The target is CymR, an HTH-type transcriptional regulator from unclassified Candidatus Hydrogenedentes: MQITGKCDYACRAMLELALRYELNTPVSAQLIAEQREIPEKYLTHILLQLKRAKLITSLRGAQGGYMLLRAPDAITLAEIIEAVEGSLSSQYGSKDSDLHIFWQEIAQKTRDVLARYTLASMLDFTLKSNMFHI

The starting design is a 79-residue minibinder: QALSAADRAALAAARSARLWFRQIKRFAIANGLSPEQRAEFDAIEREINRKFYRLLNAQGLSDDELEELIDEEEEEERQ

Computed backbone of the complex, before any changes:
Amino acid sequence: MQITGKCDYACRAMLELALRYELNTPVSAQLIAEQREIPEKYLTHILLQLKRAKLITSLRGAQGGYMLLRAPDAITLAEIIEAVEGSLSSQYGSKDSDLHIFWQEIAQKTRDVLARYTLASMLDFTLKSNMFHI
Amino acid sequence: QALSAADRAALAAARSARLWFRQIKRFAIANGLSPEQRAEFDAIEREINRKFYRLLNAQGLSDDELEELIDEEEEEERQ
Repeated sequence: MQITGKCDYACRAMLELALRYELNTPVSAQLIAEQREIPEKYLTHILLQLKRAKLITSLRGAQGGYMLLRAPDAITLAEIIEAVEGSLSSQYGSKDSDLHIFWQEIAQKTRDVLARYTLASMLDFTLKSNMFHI
Repeated sequence: QALSAADRAALAAARSARLWFRQIKRFAIANGLSPEQRAEFDAIEREINRKFYRLLNAQGLSDDELEELIDEEEEEERQ
């Protein structure tokens, strides 16, 4: 099992929405796909997963699109990963095993570390890394 | 000593957790993980590894079974 293309595309979509957060206007799926080089066949499903996780909302109509539901500094890498890969707890062990408590503790520790890294810090890292590219 | 179905499931879960956690760690590093957060991931990885080897030793697996499981994991990760 890999955490790879799907999580990467989800982070790219979230970064585009974060970049435009202060504009307070919806961002079309087409714009997200074009700006972040996300294949359209994956983007629709990823946006649905992010919406189900309550990280984004959609607005209908000709001026519709997607928006973040929370500020970028209130959205974490842990939440983005869990939106597209499922709960971190579901990645570890059977719930009926004697080790259930151990694996739940591991999942919680992992979530806690990932929760200290925000979409705002991810955006800042990306902008500093690319500031000299046109 | 033969492994029960429960023992095999516990070992499989621990092996899967090791592989999955390495991928999370690599992904987090690629997204700008701080040195402090990296140290926390390393500590979690050590807990997972310690549990995995404890299960292997306490369940009576032979040295050959231990080596085969580890070798299979490393080779399968290559492709």

The site is largely helical and nonpolar. The binder's first helix lies against target residues including Ile3, Cys11, Ile81, Tyr92 and Trp103, while its second follows the target from Leu99 to Arg116. All structures and outcomes here are computed predictions, not measurements. Each round edits the parent, the best design so far.

## Round 1: Phe21Tyr/Phe27Asn

On this prediction, Phe21Tyr/Phe27Asn makes binding much weaker. In the parent, Phe21 touches target Thr110, and Phe27 nestles among target Cys7, Asp8, Cys11, Leu77 and Ile81. The variant cannot be placed reliably. Trading a well-packed ring for a small amide is a plausible cause, but the added hydroxyl at position 21 may also matter.

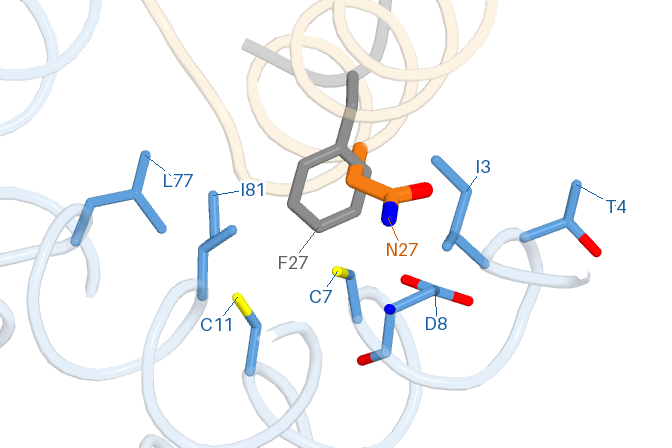
Phe27Asn beside target Cys7, Cys11, Leu77 and Ile81, with the old side chain gray, the new one orange and the target blue. Dashes in these pictures mark polar contacts in a single prediction; the discussion ignores those that don't recur across predictions.

## Round 2: Ala10Tyr/Gln23Thr

The computed outcome of Ala10Tyr/Gln23Thr is a large loss. Tyr10 leans on target Leu99, which alanine only grazed, and Thr23 keeps glutamine's contact with target Ile3. Binder Ala14 leaves target Trp103, and binder Trp20 changes partners. Either the added bulk or threonine's poor helix propensity could be unsettling the first helix.

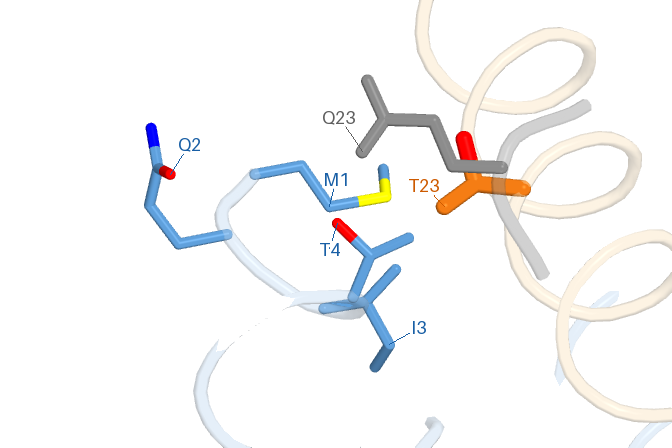
Gln23Thr near target Met1, Gln2, Ile3 and Thr4.

## Round 3: Trp20Arg

Adding Trp20Arg should leave binding about the same. Tryptophan covers target Ile3, Leu88, Gln91 and Tyr92. Arginine instead forms a salt bridge with target Glu85 and a hydrogen bond to Gln91, which may compensate for the lost packing.

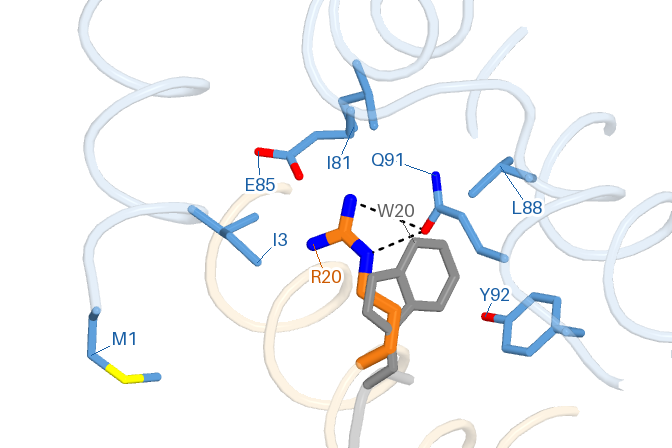
Trp20Arg among target Ile3, Glu85, Leu88, Gln91 and Tyr92.

## Round 4: Phe41Met

Phe41Met is predicted to strengthen binding. In the second helix, phenylalanine touches target Val113 and Leu114, whereas methionine touches only Val113. Binder Ile24 also loses Leu114, so the contacts do not explain the gain; a flexible side chain may simply fit more easily than a rigid ring. This variant becomes the parent.

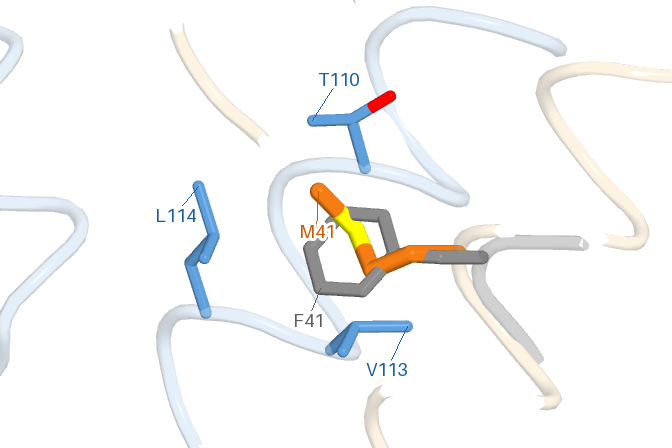
Phe41Met facing target Thr110, Val113 and Leu114.

## Round 5: Gly32Lys/Ile44Arg

The modelled outcome of Gly32Lys/Ile44Arg is a large loss. In the parent, the backbone of loop residue Gly32 hydrogen-bonds to target Tyr117, and Ile44 rests on target Ile106 and Lys109. No trustworthy complex emerges for the variant. Arginine would bring positive charge near Lys109 and lysine would restrict the loop, but their effects cannot be separated.

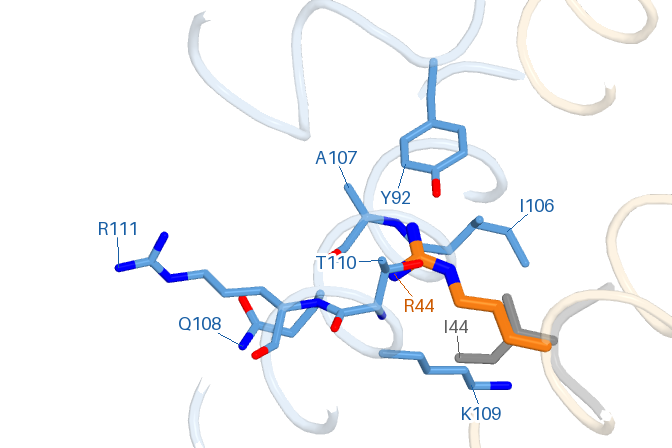
Ile44Arg, overlaid on the parent's pose, near target Ile106, Lys109 and Thr110.

## Round 6: Gly32Leu

Adding Gly32Leu should make binding much weaker. Leucine reaches target Met122, but the backbone hydrogen bond to target Tyr117 disappears and the binder shifts. Glycine can adopt backbone angles that other residues resist, and this loop may need them.

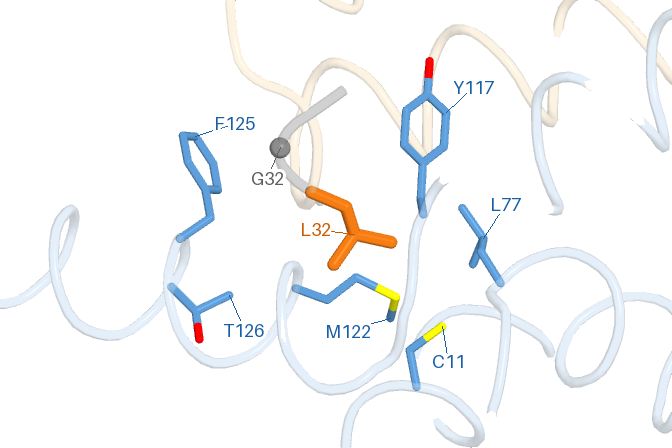
Gly32Leu near target Tyr117, Met122 and Phe125.

## Round 7: Ala17Ser

On this prediction, Ala17Ser makes little difference to binding. Serine keeps alanine's place against target Tyr92 and Trp103 and adds a hydrogen bond to the backbone of target Gly93. That bond may only repay the cost of taking a hydroxyl out of water.

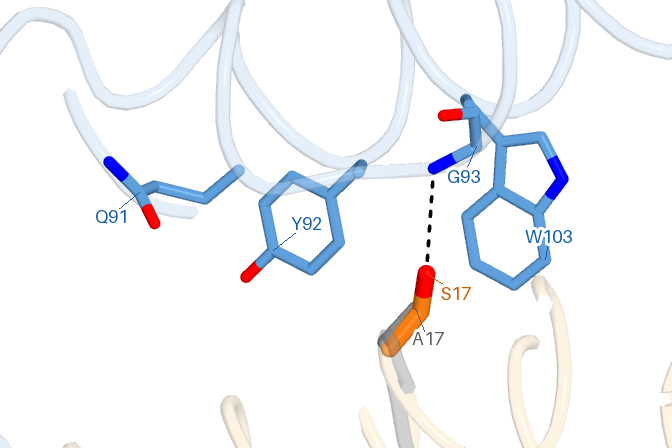
Ala17Ser beside target Tyr92, Gly93 and Trp103.

## Round 8: Gln23Met/Leu55Pro

The computed outcome of Gln23Met/Leu55Pro is a loss. Met23 retains target Ile3 and adds Thr4, but Pro55 gives up leucine's contact with target Leu99, and nearby binder Lys51 leaves target Trp103. Helix-breaking proline is the likelier culprit, although it is not tested alone.

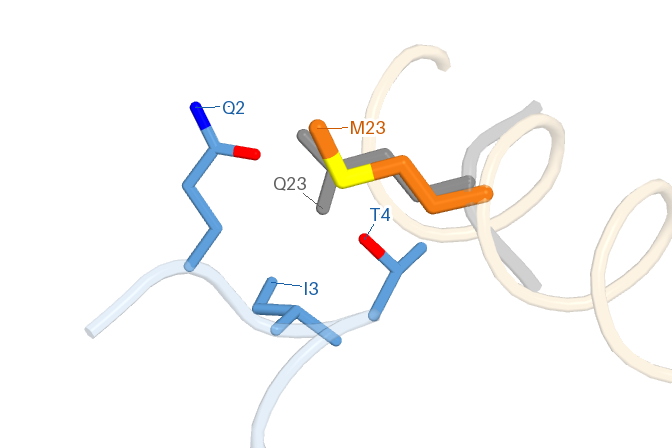
Gln23Met near target Gln2, Ile3 and Thr4.

## Round 9: Ile24Thr/Glu40Asn

Adding Ile24Thr/Glu40Asn should leave binding essentially unchanged. Ile24 sits against target Ile3 and Ile81, while the smaller threonine only brushes Ile81 and Leu114. Asn40 stays on target Val113 but loses glutamate's salt bridge to target Arg116. Neither lost interaction appears essential, unless the edits offset each other.

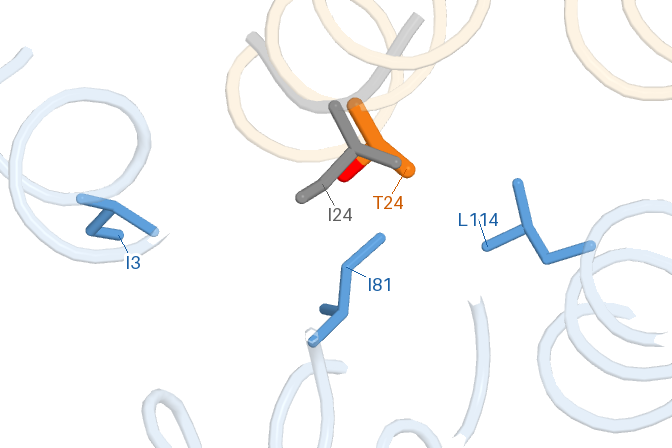
Ile24Thr among target Ile3, Ile81 and Leu114.

## Round 10: Ala14Val

Ala14Val is predicted to weaken binding. Valine keeps alanine's contact with target Trp103 and adds Leu99, yet binder Lys51 loses Trp103 and binder Trp20 loses a hydrogen bond to target Gln91. A branched side chain may be too bulky where the helix approaches so closely.

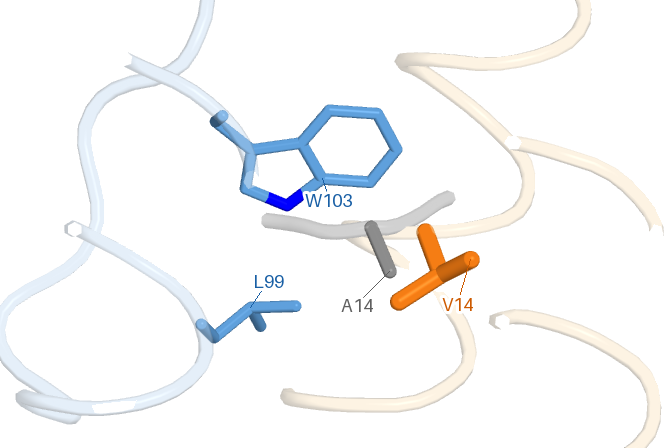
Ala14Val against target Leu99 and Trp103.

## Round 11: Trp20Leu

The modelled outcome of Trp20Leu is no appreciable change. Leucine holds target Gln91 and Tyr92 but gives up Ile3, Leu88 and the hydrogen bond to Gln91. The large ring seems to contribute less than its reach suggests.

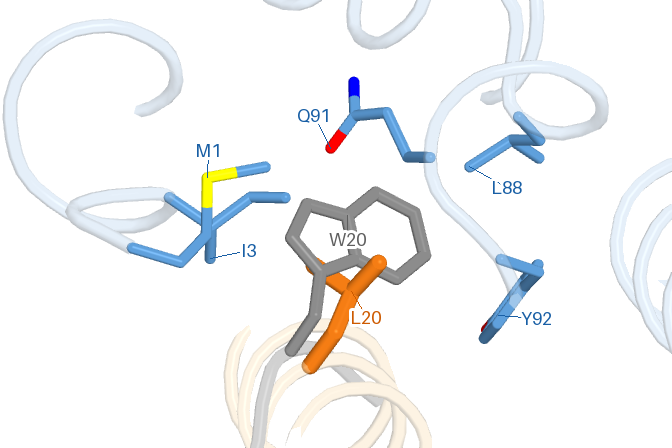
Trp20Leu near target Ile3, Leu88, Gln91 and Tyr92.

## Round 12: Gln23Ile

Adding Gln23Ile should make binding neither tighter nor weaker. Isoleucine keeps target Ile3 and also meets Met1. Extra nonpolar contact with the target's probably mobile N-terminus appears to be worth little.

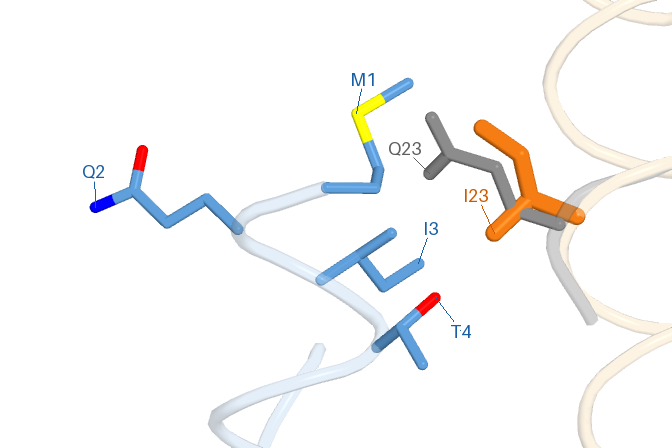
Gln23Ile beside target Met1 and Ile3.

## Round 13: Trp20Asn

On this prediction, Trp20Asn leaves binding much as it is. Asparagine exchanges tryptophan's broad packing for a contact with target Met1 and a hydrogen bond to the backbone of target Gln91. Charged, aliphatic and small polar replacements all appear acceptable here.

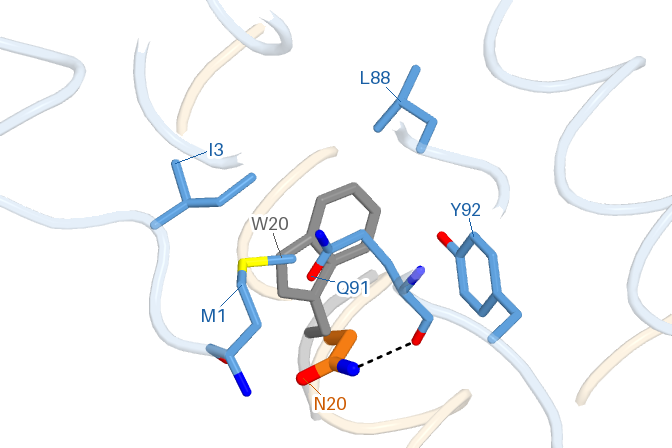
Trp20Asn near target Met1, Ile3, Gln91 and Tyr92.

## Round 14: Glu40Tyr

The computed outcome of Glu40Tyr is a large loss. Tyrosine stays on target Val113 without the salt bridge to Arg116, but round 9 loses that bridge at no evident cost. Contacts also change as far away as binder Trp20, suggesting that the bulky ring alters how the binder sits.

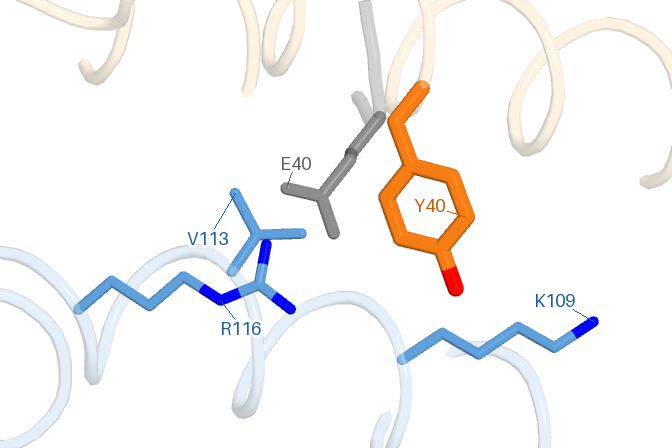
Glu40Tyr near target Lys109, Val113 and Arg116.

## Round 15: Asn31Gly/Ile48Tyr

Adding Asn31Gly/Ile48Tyr should make binding much weaker. Gly31 preserves the backbone hydrogen bond to target Tyr117, and Tyr48 touches target Trp103 and Ile106 as isoleucine does. These retained contacts do not explain the drop. Glycine may loosen the end of the first helix, or tyrosine may crowd the interface.

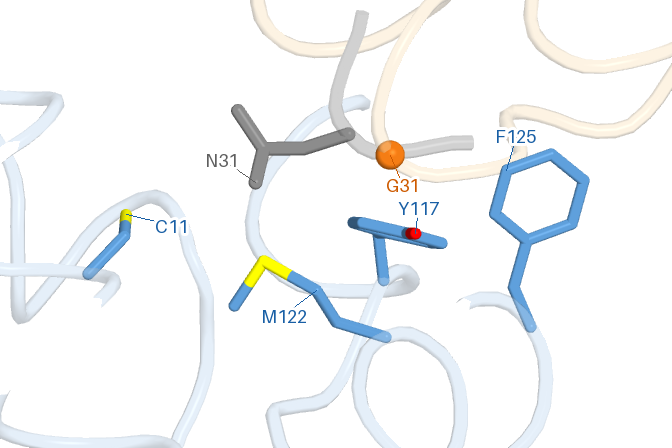
Asn31Gly near target Cys11, Tyr117, Met122 and Phe125.

## Round 16: Glu40Arg

Glu40Arg is predicted to have little effect on binding. Arginine retains target Val113 but replaces the salt bridge with a like charge near target Arg116. Tolerance of this reversal suggests that tyrosine's problem is its shape rather than its lack of charge.

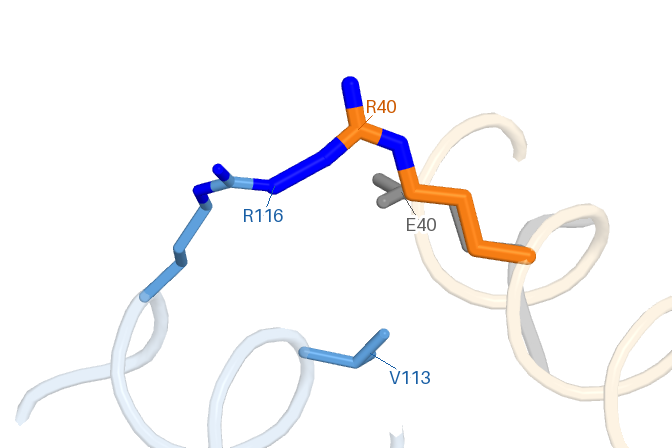
Glu40Arg beside target Val113 and Arg116.

## Round 17: Phe27His/Ala28Val

The modelled outcome of Phe27His/Ala28Val is a large loss. In the parent, Phe27 contacts target Thr4, Cys7, Asp8, Cys11 and Ile81, while Ala28 just reaches target Leu77 and Leu114. As in round 1, the binder's position becomes uncertain. A more polar residue at 27 is the common factor, though Val28 could also crowd the site.

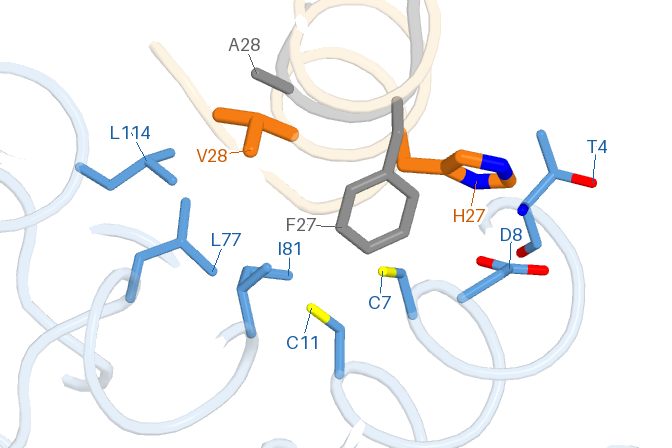
Phe27His/Ala28Val among target Cys7, Cys11, Leu77, Ile81 and Leu114.

## Round 18: Gly32Glu

Adding Gly32Glu should make binding weaker. Glutamate keeps the backbone hydrogen bond to target Tyr117 and gains contact with target Phe125. Losing that bond therefore cannot explain every setback at this position, and a loop that prefers glycine fits them better.

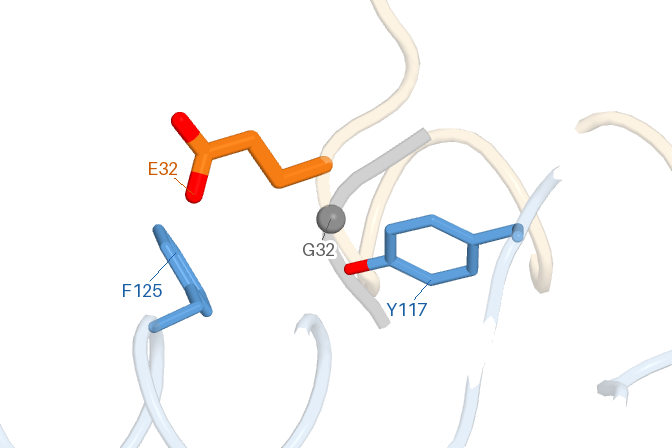
Gly32Glu beside target Tyr117 and Phe125.

## Round 19: Ile24Leu/Asn31Met

On this prediction, Ile24Leu/Asn31Met makes binding stronger. Leu24 keeps target Ile3 and trades Ile81 for Leu114. Met31 retains the backbone hydrogen bond to target Tyr117 and adds packing against target Cys11 and Met122, nonpolar partners suited to its side chain. Either edit or both may supply the gain, and both are carried forward.

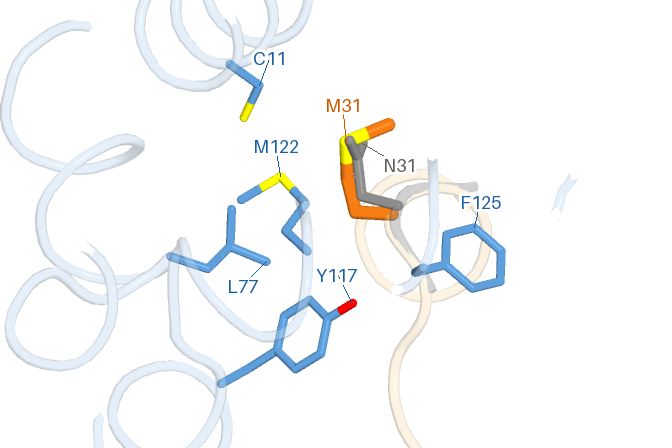
Asn31Met among target Cys11, Leu77, Tyr117 and Met122.

## The final design

The best design carries Ile24Leu/Asn31Met/Phe41Met: QALSAADRAALAAARSARLWFRQLKRFAIAMGLSPEQRAEMDAIEREINRKFYRLLNAQGLSDDELEELIDEEEEEERQ

Its interface is modelled with confidence, and it is predicted to bind much better than the starting design.

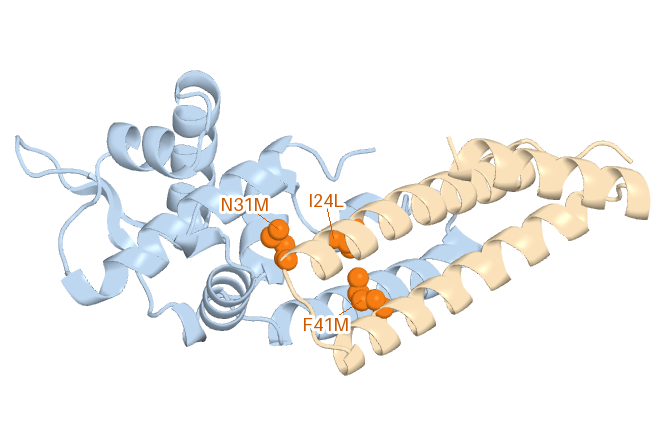
The final complex, with the target pale blue, the binder pale orange and the side chains that differ from the start as orange spheres.

## What the target wants

The predictions favor closely fitted nonpolar side chains along both binder helices. In the first, they favor small residues at 14 and 17 against target Trp103, and Phe27 against target Cys7, Cys11 and Ile81, although Phe27 is only ever replaced alongside another edit. Leu24 and Met31 are favored as a pair, reaching target Leu114 and Met122. The loop does best with Gly32 beside target Tyr117.

In the second helix, the predictions favor Met41 over phenylalanine against target Val113. Ile44 and Ile48 on target Ile106, and Leu55 on target Leu99, are worth keeping on the weaker evidence of paired edits. Binder position 20 accepts varied chemistry, 23 accepts isoleucine, and 40 accepts either charge.

The predictions argue against valine at 14, tyrosine at 40 and replacing Gly32, and less conclusively against polar residues at 27 and proline at 55. Added contacts alone are a poor guide to predicted binding; how well a side chain fits its place appears to matter more.